# Building a minibinder around a proline in a bacterial protein loop

A proline sits partway along a long loop of the target, with valines, histidines and charged side chains for neighbours. The target is a calmodulin-binding protein from Spongiactinospora, possibly just one domain of it, and the starting design is a 67-residue minibinder with three helices.

Target sequence: MRRIAGRAGAALAAVVLAGTLAPPAQAEVKAYFEFEYPPNAGKWVIKLVEPAKIQHARDLLSGATNADPHVKGWIVKVRAPHNDKWSWHYDPHSITFIARGSRSCDAPPAEVERRLAEVGDTFLPGRIWCPRRSRILREVR

Starting binder sequence: QDIDDLYDDMASFAFRALRRRGALSEAEVRRRFRRYYRRYARAARRRGYPLRMTEDETYDGIARSAR

Predicted structure:
Amino acid sequence: MRRIAGRAGAALAAVVLAGTLAPPAQAEVKAYFEFEYPPNAGKWVIKLVEPAKIQHARDLLSGATNADPHVKGWIVKVRAPHNDKWSWHYDPHSITFIARGSRSCDAPPAEVERRLAEVGDTFLPGRIWCPRRSRILREVR
Amino acid sequence: QDIDDLYDDMASFAFRALRRRGALSEAEVRRRFRRYYRRYARAARRRGYPLRMTEDETYDGIARSAR
């Protein structure tokens, strides 16, 4: 990980004091978080692309909130680089934080992998996955 | 832009195009998808990321998820 802390940002703010560059709008708004399905039923990574949802994930990690600790979203039945362990991923644009998922969309990630062909048909209708025991572990990347 | 962003651009294009009934033929969607996939694949090779799925496998997985 090669993140340069905000000390350089302060110096850059000084360099751009005259407003020679537009204020840095977030050119790419993204963050990645690892979740688990306890106990020992697997871990996966989600990508969030909305500032409010990224902040909520960070608030869960810091303990600033305990509200809506679980995730719900749409399974894409193809591997993505951020979730490379699994043959699927959440569509980043579909992810929401919820207080509790329904039983009909609950499963551990290993079951999603094992039954991927059935996802959206007899298993996880609508390709909606809402792992009821999901727990955020850490921000990654 | 990292490889996951290039992947997301590719997938987002395909999802929108396939769900917009009739805007582009599937042949045209596949043709444009190929350009996205090539960009993604080149970036992955430069970074040493092993491509686990072919272009066709990637497209088909996205298409199954767009139905």
């Amino acid at each position: 990980m090669r993140r340069i802390a905000g000390r350089a940002g302060a110096a850059l703010a000084a360099v751009v004091l005259a407003g020679t560059l537009a204020p840095p709008a977030q050119a790419e708004v993204k963050a990645y978080f690892e979740f688990e399905y306890p106990p020992n039923a697997g871990k996966w990574v989600i990508k969030l692309v909305e500032p409010a949802k990224i902040q909520h994930a960070r608030d869960l990690l810091s303990g600033a909130t305990n509200a809506d600790p679980h995730v719900k979203g749409w399974i894409v039945k193809v591997r993505a680089p951020h979730n490379d362990k699994w043959s699927w991923h959440y569509d980043p644009h579909s992810i929401t934080f919820i207080a509790r998922g329904s039983r009909s969309c609950d499963a551990p990630p290993a079951e999603v992998e094992r039954r991927l062909a059935e996802v959206g048909d007899t298993f996880l209708p609508g390709r909606i996955w809402c792992p009821r025991r999901s727990r955020i572990l850490r921000e990654v990347r | 832009q990292d490889i996951d962003d290039l992947y997301d651009d590719m997938a987002s294009f395909a999802f929108r195009a396939l769900r917009r009934r009739g805007a582009l033929s599937e042949a045209e969607v596949r043709r444009r998808f190929r350009r996205y996939y090539r960009r993604y694949a080149r970036a992955a090779r430069r970074r040493g990321y092993p491509l686990r799925m072919t272009e066709d496998e990637t497209y088909d997985g996205i298409a199954r998820s767009a139905r």

All structures and changes in binding described here are computed, with nothing measured at the bench.

That proline is the target's P81, and the binder's I3, D4, Y7, Y40 and Y49 gather around it. Acidic residues near the start of the binder pair with target lysines K30 and K47. The binder loop between helices 2 and 3 meets the target's V78, R79 and D84, while helix 3 reaches target V76, K77 and R127. Each trial makes one or more swaps in the best design so far and is compared with it.

## Helix 1 and the binder loop around target P81

Trial 1 makes the swaps D4E/D8L/M53H/S65P, and predicted affinity falls steeply. The variant has no reliable modelled placement, so only the old contacts offer clues. In helix 1, binder D4 hydrogen bonds to target Y32 and H82, and both D4 and D8 form salt bridges with target K47, which leucine cannot do. The binder's loop residue M53 rests against target V78. Its S65, in helix 3, hydrogen bonds to the backbone of target K77, and proline would remove the hydroxyl and could distort the helix. Any of these swaps could contribute.

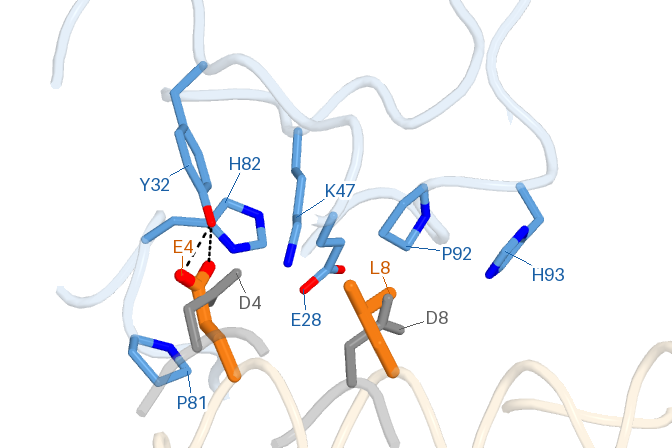
D4E and D8L near target Y32, K47, P81 and H82, with old side chains in gray, new ones in orange and target residues in blue. Here and below, any dashes link polar atoms that lie close in one sampled model; the text counts only contacts that most of the models share.

Trial 2, Y49I in the binder loop, underperforms in silico. The tyrosine lies against target P81 and D84 and hydrogen bonds to D84. Isoleucine only grazes target V78, and the binder adopts a different pose. A shorter side chain with neither ring nor hydroxyl probably cannot hold this part of the interface in place.

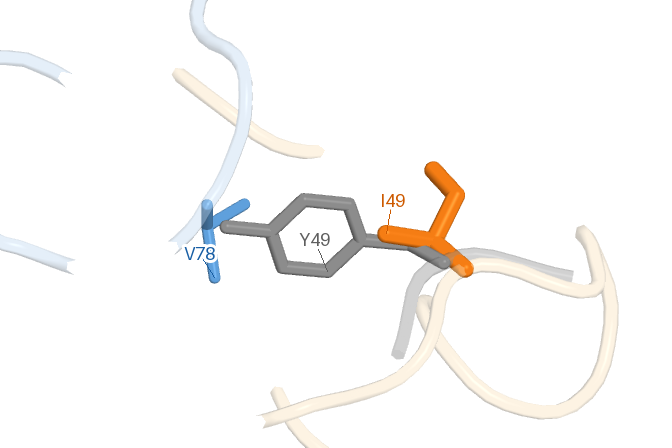
Y49I near target V78, with the old binder laid onto the new pose.

Trial 3 combines D4E/Y7F/F15R/T58N, and predicted affinity rises. In helix 1, Y7F gives up a hydrogen bond to the backbone of target R79, but the ring now lies against target V78 and R79 as well as A80, P81 and H89. Binder E4 keeps its predecessor's contact with target P81 and the hydrogen bond to the H82 backbone. Further along the helix, F15R trades contact with target V76 for a light brush with D91 and H93, while N58 in binder helix 3 settles against target V78.

Some contacts disappear, including the salt bridge from binder D5 to target K47. This trial alone cannot say which swap supplies the gain, and all four are carried forward.

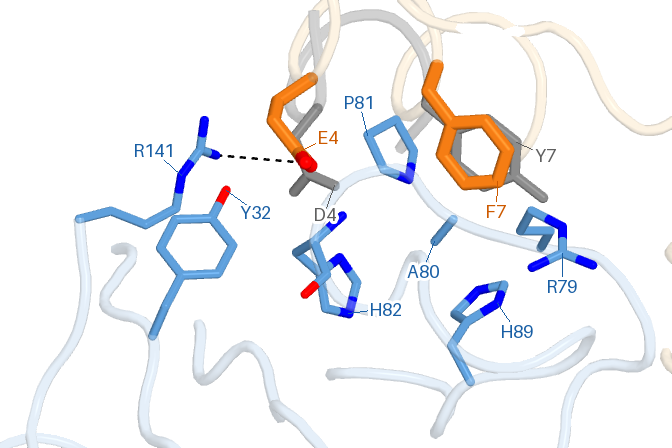
D4E and Y7F beside target Y32, R79, A80, P81, H82 and H89.

## The basic side chains of target K77 and R79

Trial 4, R64E in helix 3, is predicted to be advantageous. The binder's arginine holds a positive charge close to target K77, which is also positive. Glutamate forms a salt bridge with that lysine and also contacts target R127. Turning repulsion into attraction is the likely benefit, and it appears to outweigh binder S65 losing its hydrogen bond to the target K77 backbone. E64 joins the best design so far.

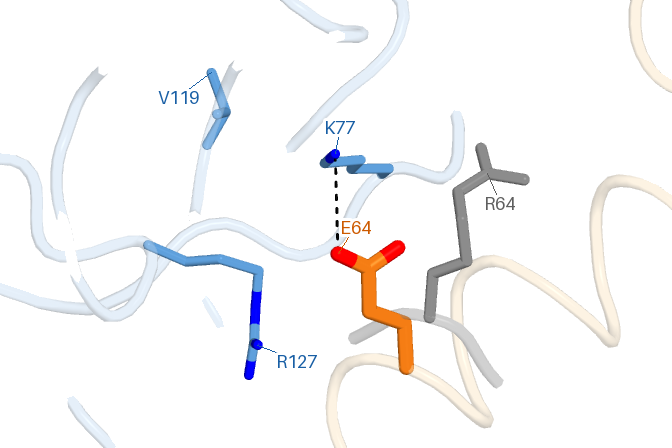
R64E with target K77, V119 and R127.

With R52F in the binder loop, trial 5 sees predicted affinity decrease sharply. This arginine also sits near a like charge, target R79, and leans against that residue. Phenylalanine keeps the contact and removes the repulsion, so the contacts do not explain the loss. A rigid aromatic ring may simply suit this polar spot poorly.

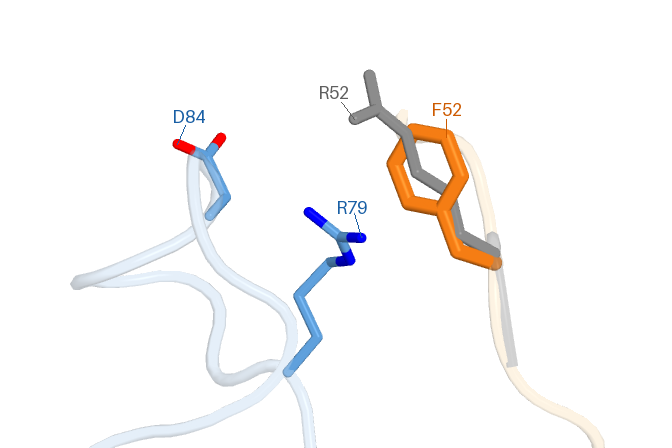
R52F beside target R79 and D84.

Trial 6 introduces E4R/F7L/R15L/R52M and underperforms by a wide margin in silico. In the best design so far, binder E4 hydrogen bonds to target H82 and forms a salt bridge with K47. Arginine loses these interactions and bonds to the backbone of target R141 instead. Binder L7 reaches only target A80 and P81, a smaller patch than the ring covers. The binder's L15 and M52 touch much the same residues as before, and the pose shifts. The charge reversal and the lost ring are plausible causes, though neither is tested alone.

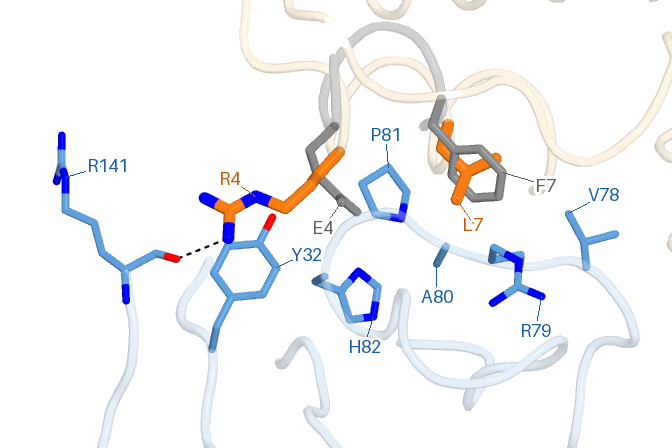
E4R and F7L among target Y32, V78, R79, A80, P81, H82 and R141.

## Acidic side chains facing the target's lysines

Trial 7, I3V/E4D/V29I/Y49W, is predicted to be tolerated, with no clear change. Binder V3 still touches target P81, D4 makes the same kinds of contact as E4, and position 29 in helix 2 has no lasting contact with the target either way. Binder W49 loses the hydrogen bond to target D84 but still covers P81 and D84. Set beside Y49I, this suggests that the ring matters more than the hydroxyl, although new salt bridges elsewhere could be compensating. None of these swaps is kept.

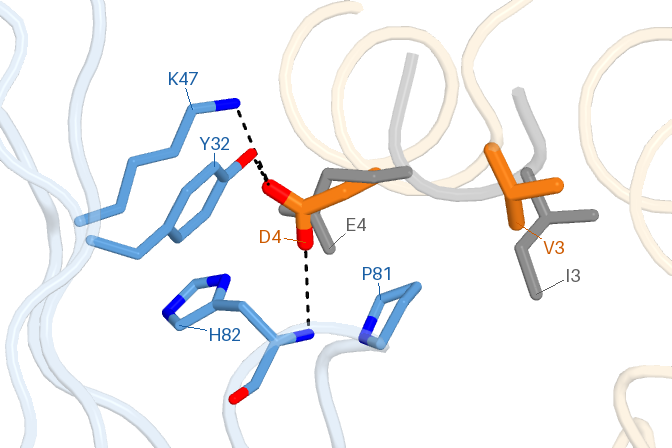
E4D and I3V near target Y32, K47, P81 and H82.

Trial 8 shortens an acid in helix 3 with E64D, and predicted affinity holds about level. Aspartate lacks the salt bridge to target K77 and only skims K77 and R127. The earlier gain at this position may therefore owe more to replacing a positive charge with a negative one than to a precise ion pair. The binder keeps E64.

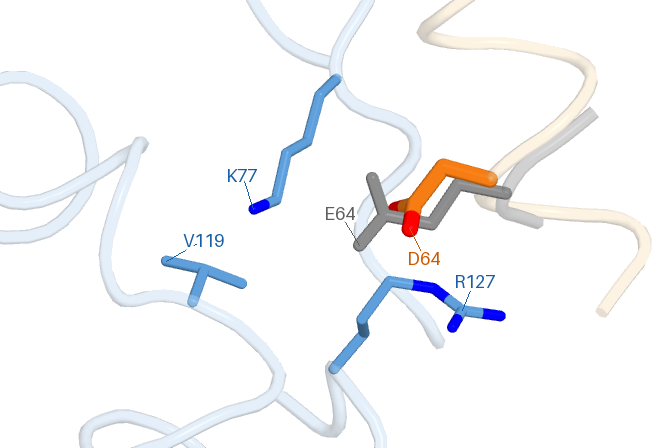
E64D with target K77, V119 and R127.

Trial 9, D8N in helix 1, is predicted to be severely damaging. Binder D8 forms a salt bridge with target K47, and with asparagine in its place no dependable complex emerges. The two side chains are nearly the same size and shape, so the negative charge is very likely what matters. Its removal may also account for part of the loss in trial 1.

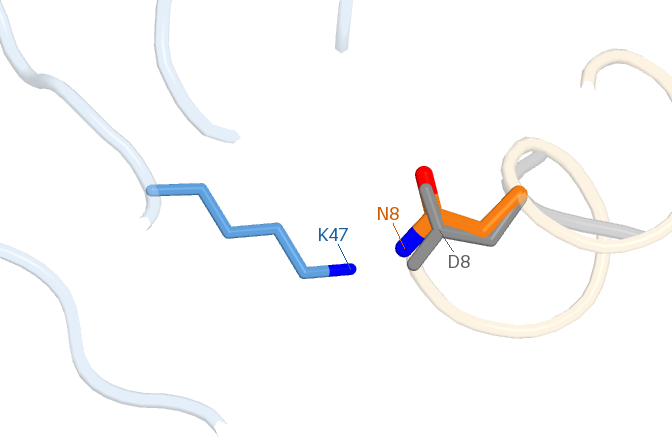
D8N near target K47, with the variant laid onto the earlier design's pose.

## Along the target loop from V76 to R79

Trial 10 puts R52I in the binder loop and leaves predicted affinity essentially unchanged. Isoleucine contacts target R79, as arginine and phenylalanine both do. A positive charge thus seems dispensable here, and the trouble with phenylalanine more likely lies in its shape or bulk. Binder R52 stays.

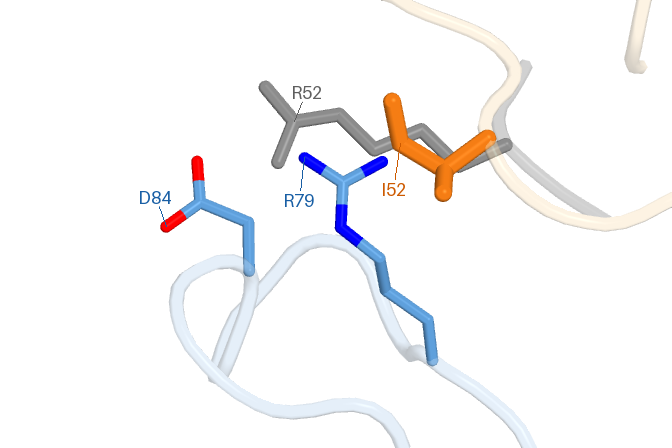
R52I beside target R79 and D84.

In trial 11, E4V/R19K/G61E/S65A, predicted affinity falls a long way. Binder V4 still touches target Y32, P81 and H82, but loses the hydrogen bonding to H82 and the salt bridge to K47. Later in helix 1, R19K gives up a faint contact with target D91. In binder helix 3, E61 presses against target K77 and V78 and pairs with R127, while A65 contacts target W74 in place of V76. The new salt bridge does not rescue the combination, and the blame cannot be assigned to one swap.

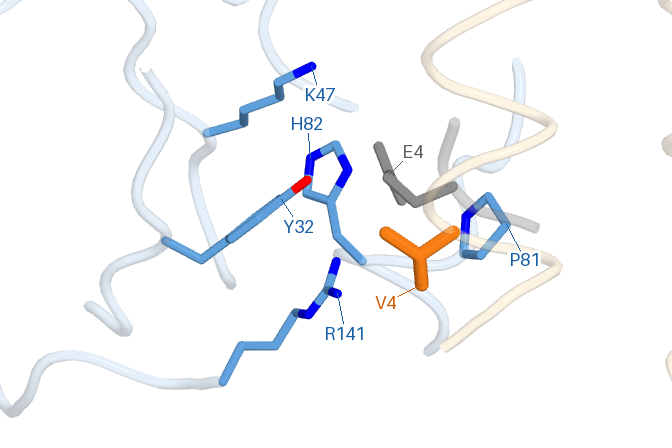
E4V among target Y32, K47, P81, H82 and R141.

Trial 12, I62F in helix 3, outperforms the best design so far in silico. Isoleucine hardly reaches target V76 and V78, whereas phenylalanine rests against both, probably burying more of their nonpolar surface. Other contacts appear too: binder R15 meets target H93, binder R52 pairs with target D84, and binder S65 regains its hydrogen bond to the target K77 backbone. F62 is carried forward.

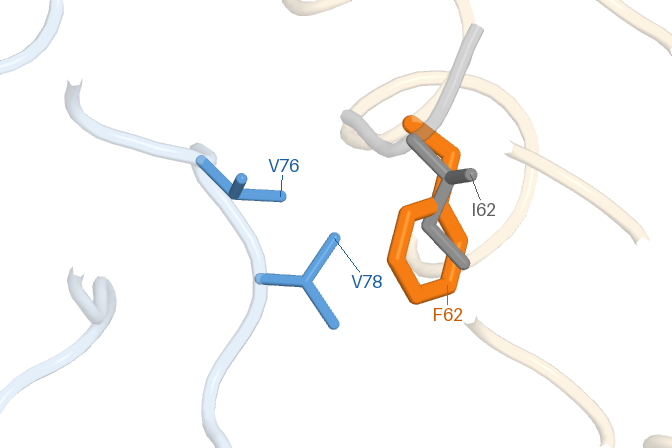
I62F with target V76 and V78.

## Helices 1 and 3 across the site

Trial 13 applies E4D/F7Y/R52N/S65V, and predicted affinity decreases greatly. The binder cannot be placed on the target with any certainty. The first two swaps restore starting residues in helix 1. R52N removes the charge that pairs with target D84, and S65V removes the hydroxyl beside the target K77 backbone. Every trial so far that replaces binder S65 fares badly, but each also changes other positions, so the serine's importance is only a suspicion.

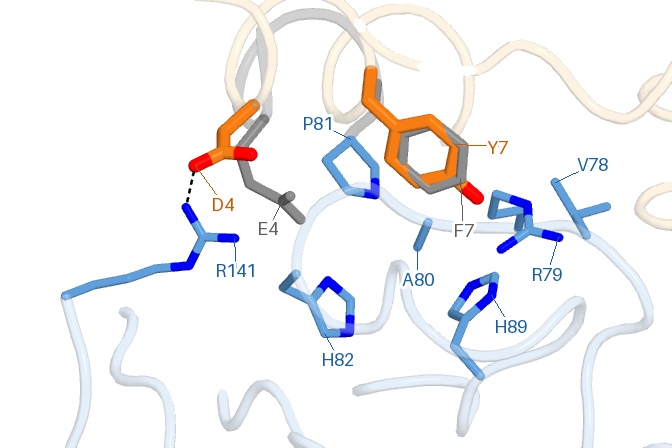
F7Y and E4D near target V78, R79, A80, P81, H82 and H89.

Trial 14, D5E in helix 1, is predicted to be tolerated, with little effect either way. The aspartate forms a salt bridge with target K30, while glutamate makes only glancing contact. This ion pair appears to matter much less than the one between binder D8 and target K47. The binder retains D5.

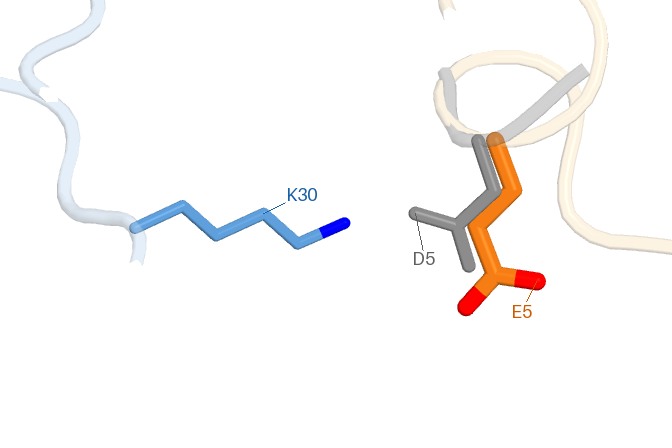
D5E beside target K30.

Trial 15 makes the helix 3 swap G61F, and predicted affinity falls heavily. The glycine lies just within reach of target K77 and V78, and the phenylalanine variant finds no convincing binding position. There is probably too little room for a ring where the helix passes the target loop, even though one fits next door at binder position 62.

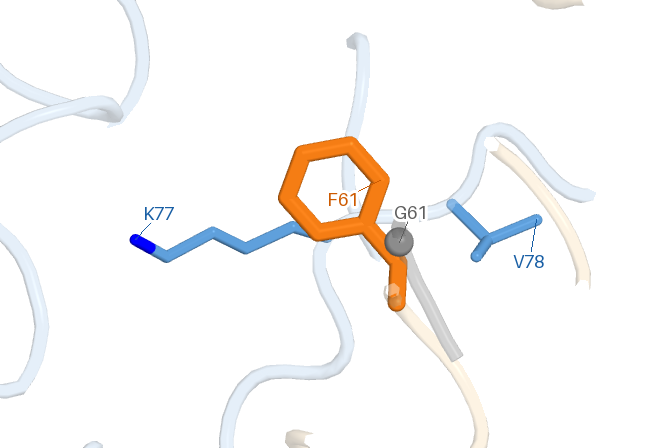
G61F near target K77 and V78.

Trial 16 makes F7Y on its own in helix 1, and the variant underperforms in silico. Tyrosine keeps contact with target V78, A80, P81 and H89 but loses R79, and the backbone hydrogen bond it makes in the starting design does not return. A hydroxyl without a good partner may be costly here. The result supports Y7F as a contributor in trial 3, and binder F7 stays.

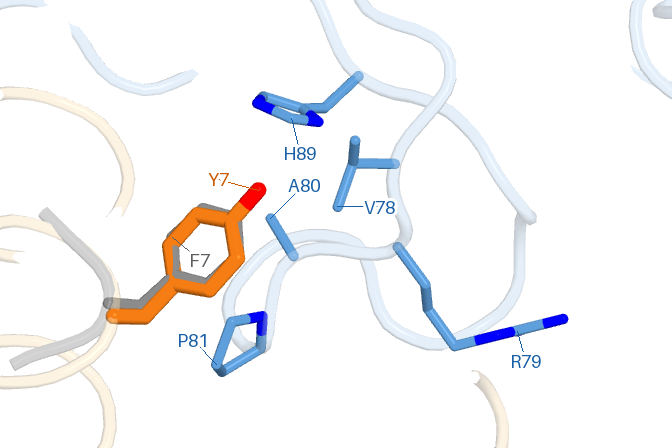
F7Y among target V78, R79, A80, P81 and H89.

Trial 17, G61D in helix 3, is predicted to be highly damaging. Glycine's light contact with target K77 and V78 gives way to a complex too uncertain to interpret. An acid might seem well suited to the nearby target K77 and R127, yet aspartate, phenylalanine and the combination containing glutamate all fare poorly. Limited space is the simplest inference that fits all three.

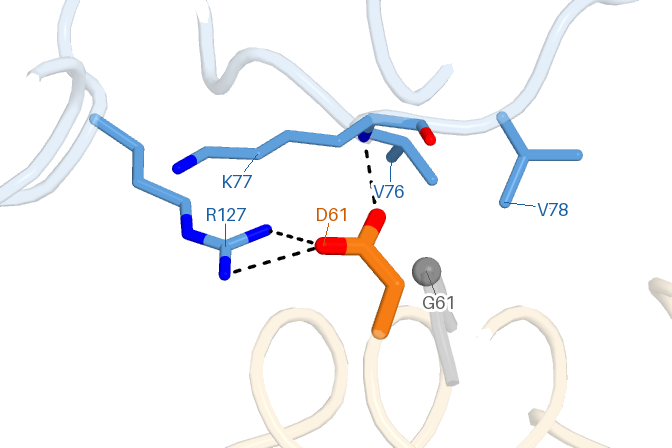
G61D near target V76, K77, V78 and R127.

## The whole interface

The best design overall comes from trial 12. It carries D4E/Y7F/F15R/T58N/I62F/R64E, its modelled interface is confident, and its predicted affinity is far above that of the start.

Final binder sequence: QDIEDLFDDMASFARRALRRRGALSEAEVRRRFRRYYRRYARAARRRGYPLRMTEDENYDGFAESAR

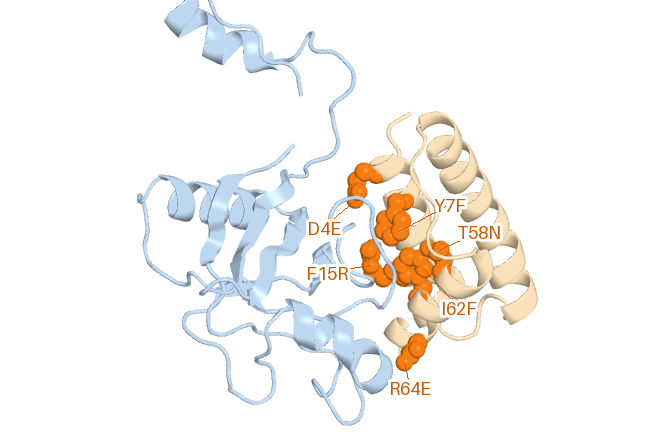
The final complex, with the target in pale blue, the binder in pale orange and side chains that differ from the start as orange spheres.

The predictions favor a binder that covers the target loop from V76 to D84 with aromatic rings. That means phenylalanine at binder position 7 against target V78 through P81, phenylalanine at 62 over target V76 and V78, and tyrosine or perhaps tryptophan at 49 beside target P81 and D84.

Around those rings they favor acids: aspartate at binder position 8 for target K47, either acid at 64 near target K77, and probably either at 4 to hydrogen bond with target H82. Glycine is preferred at binder position 61, and serine is the cautious choice at 65. There is more freedom at binder position 5, which accepts glutamate, and at 52, which accepts isoleucine.

On the binder, the predictions argue against neutralizing D8, adding bulk at 61, or placing isoleucine at 49, phenylalanine at 52, tyrosine at 7 or arginine at 64.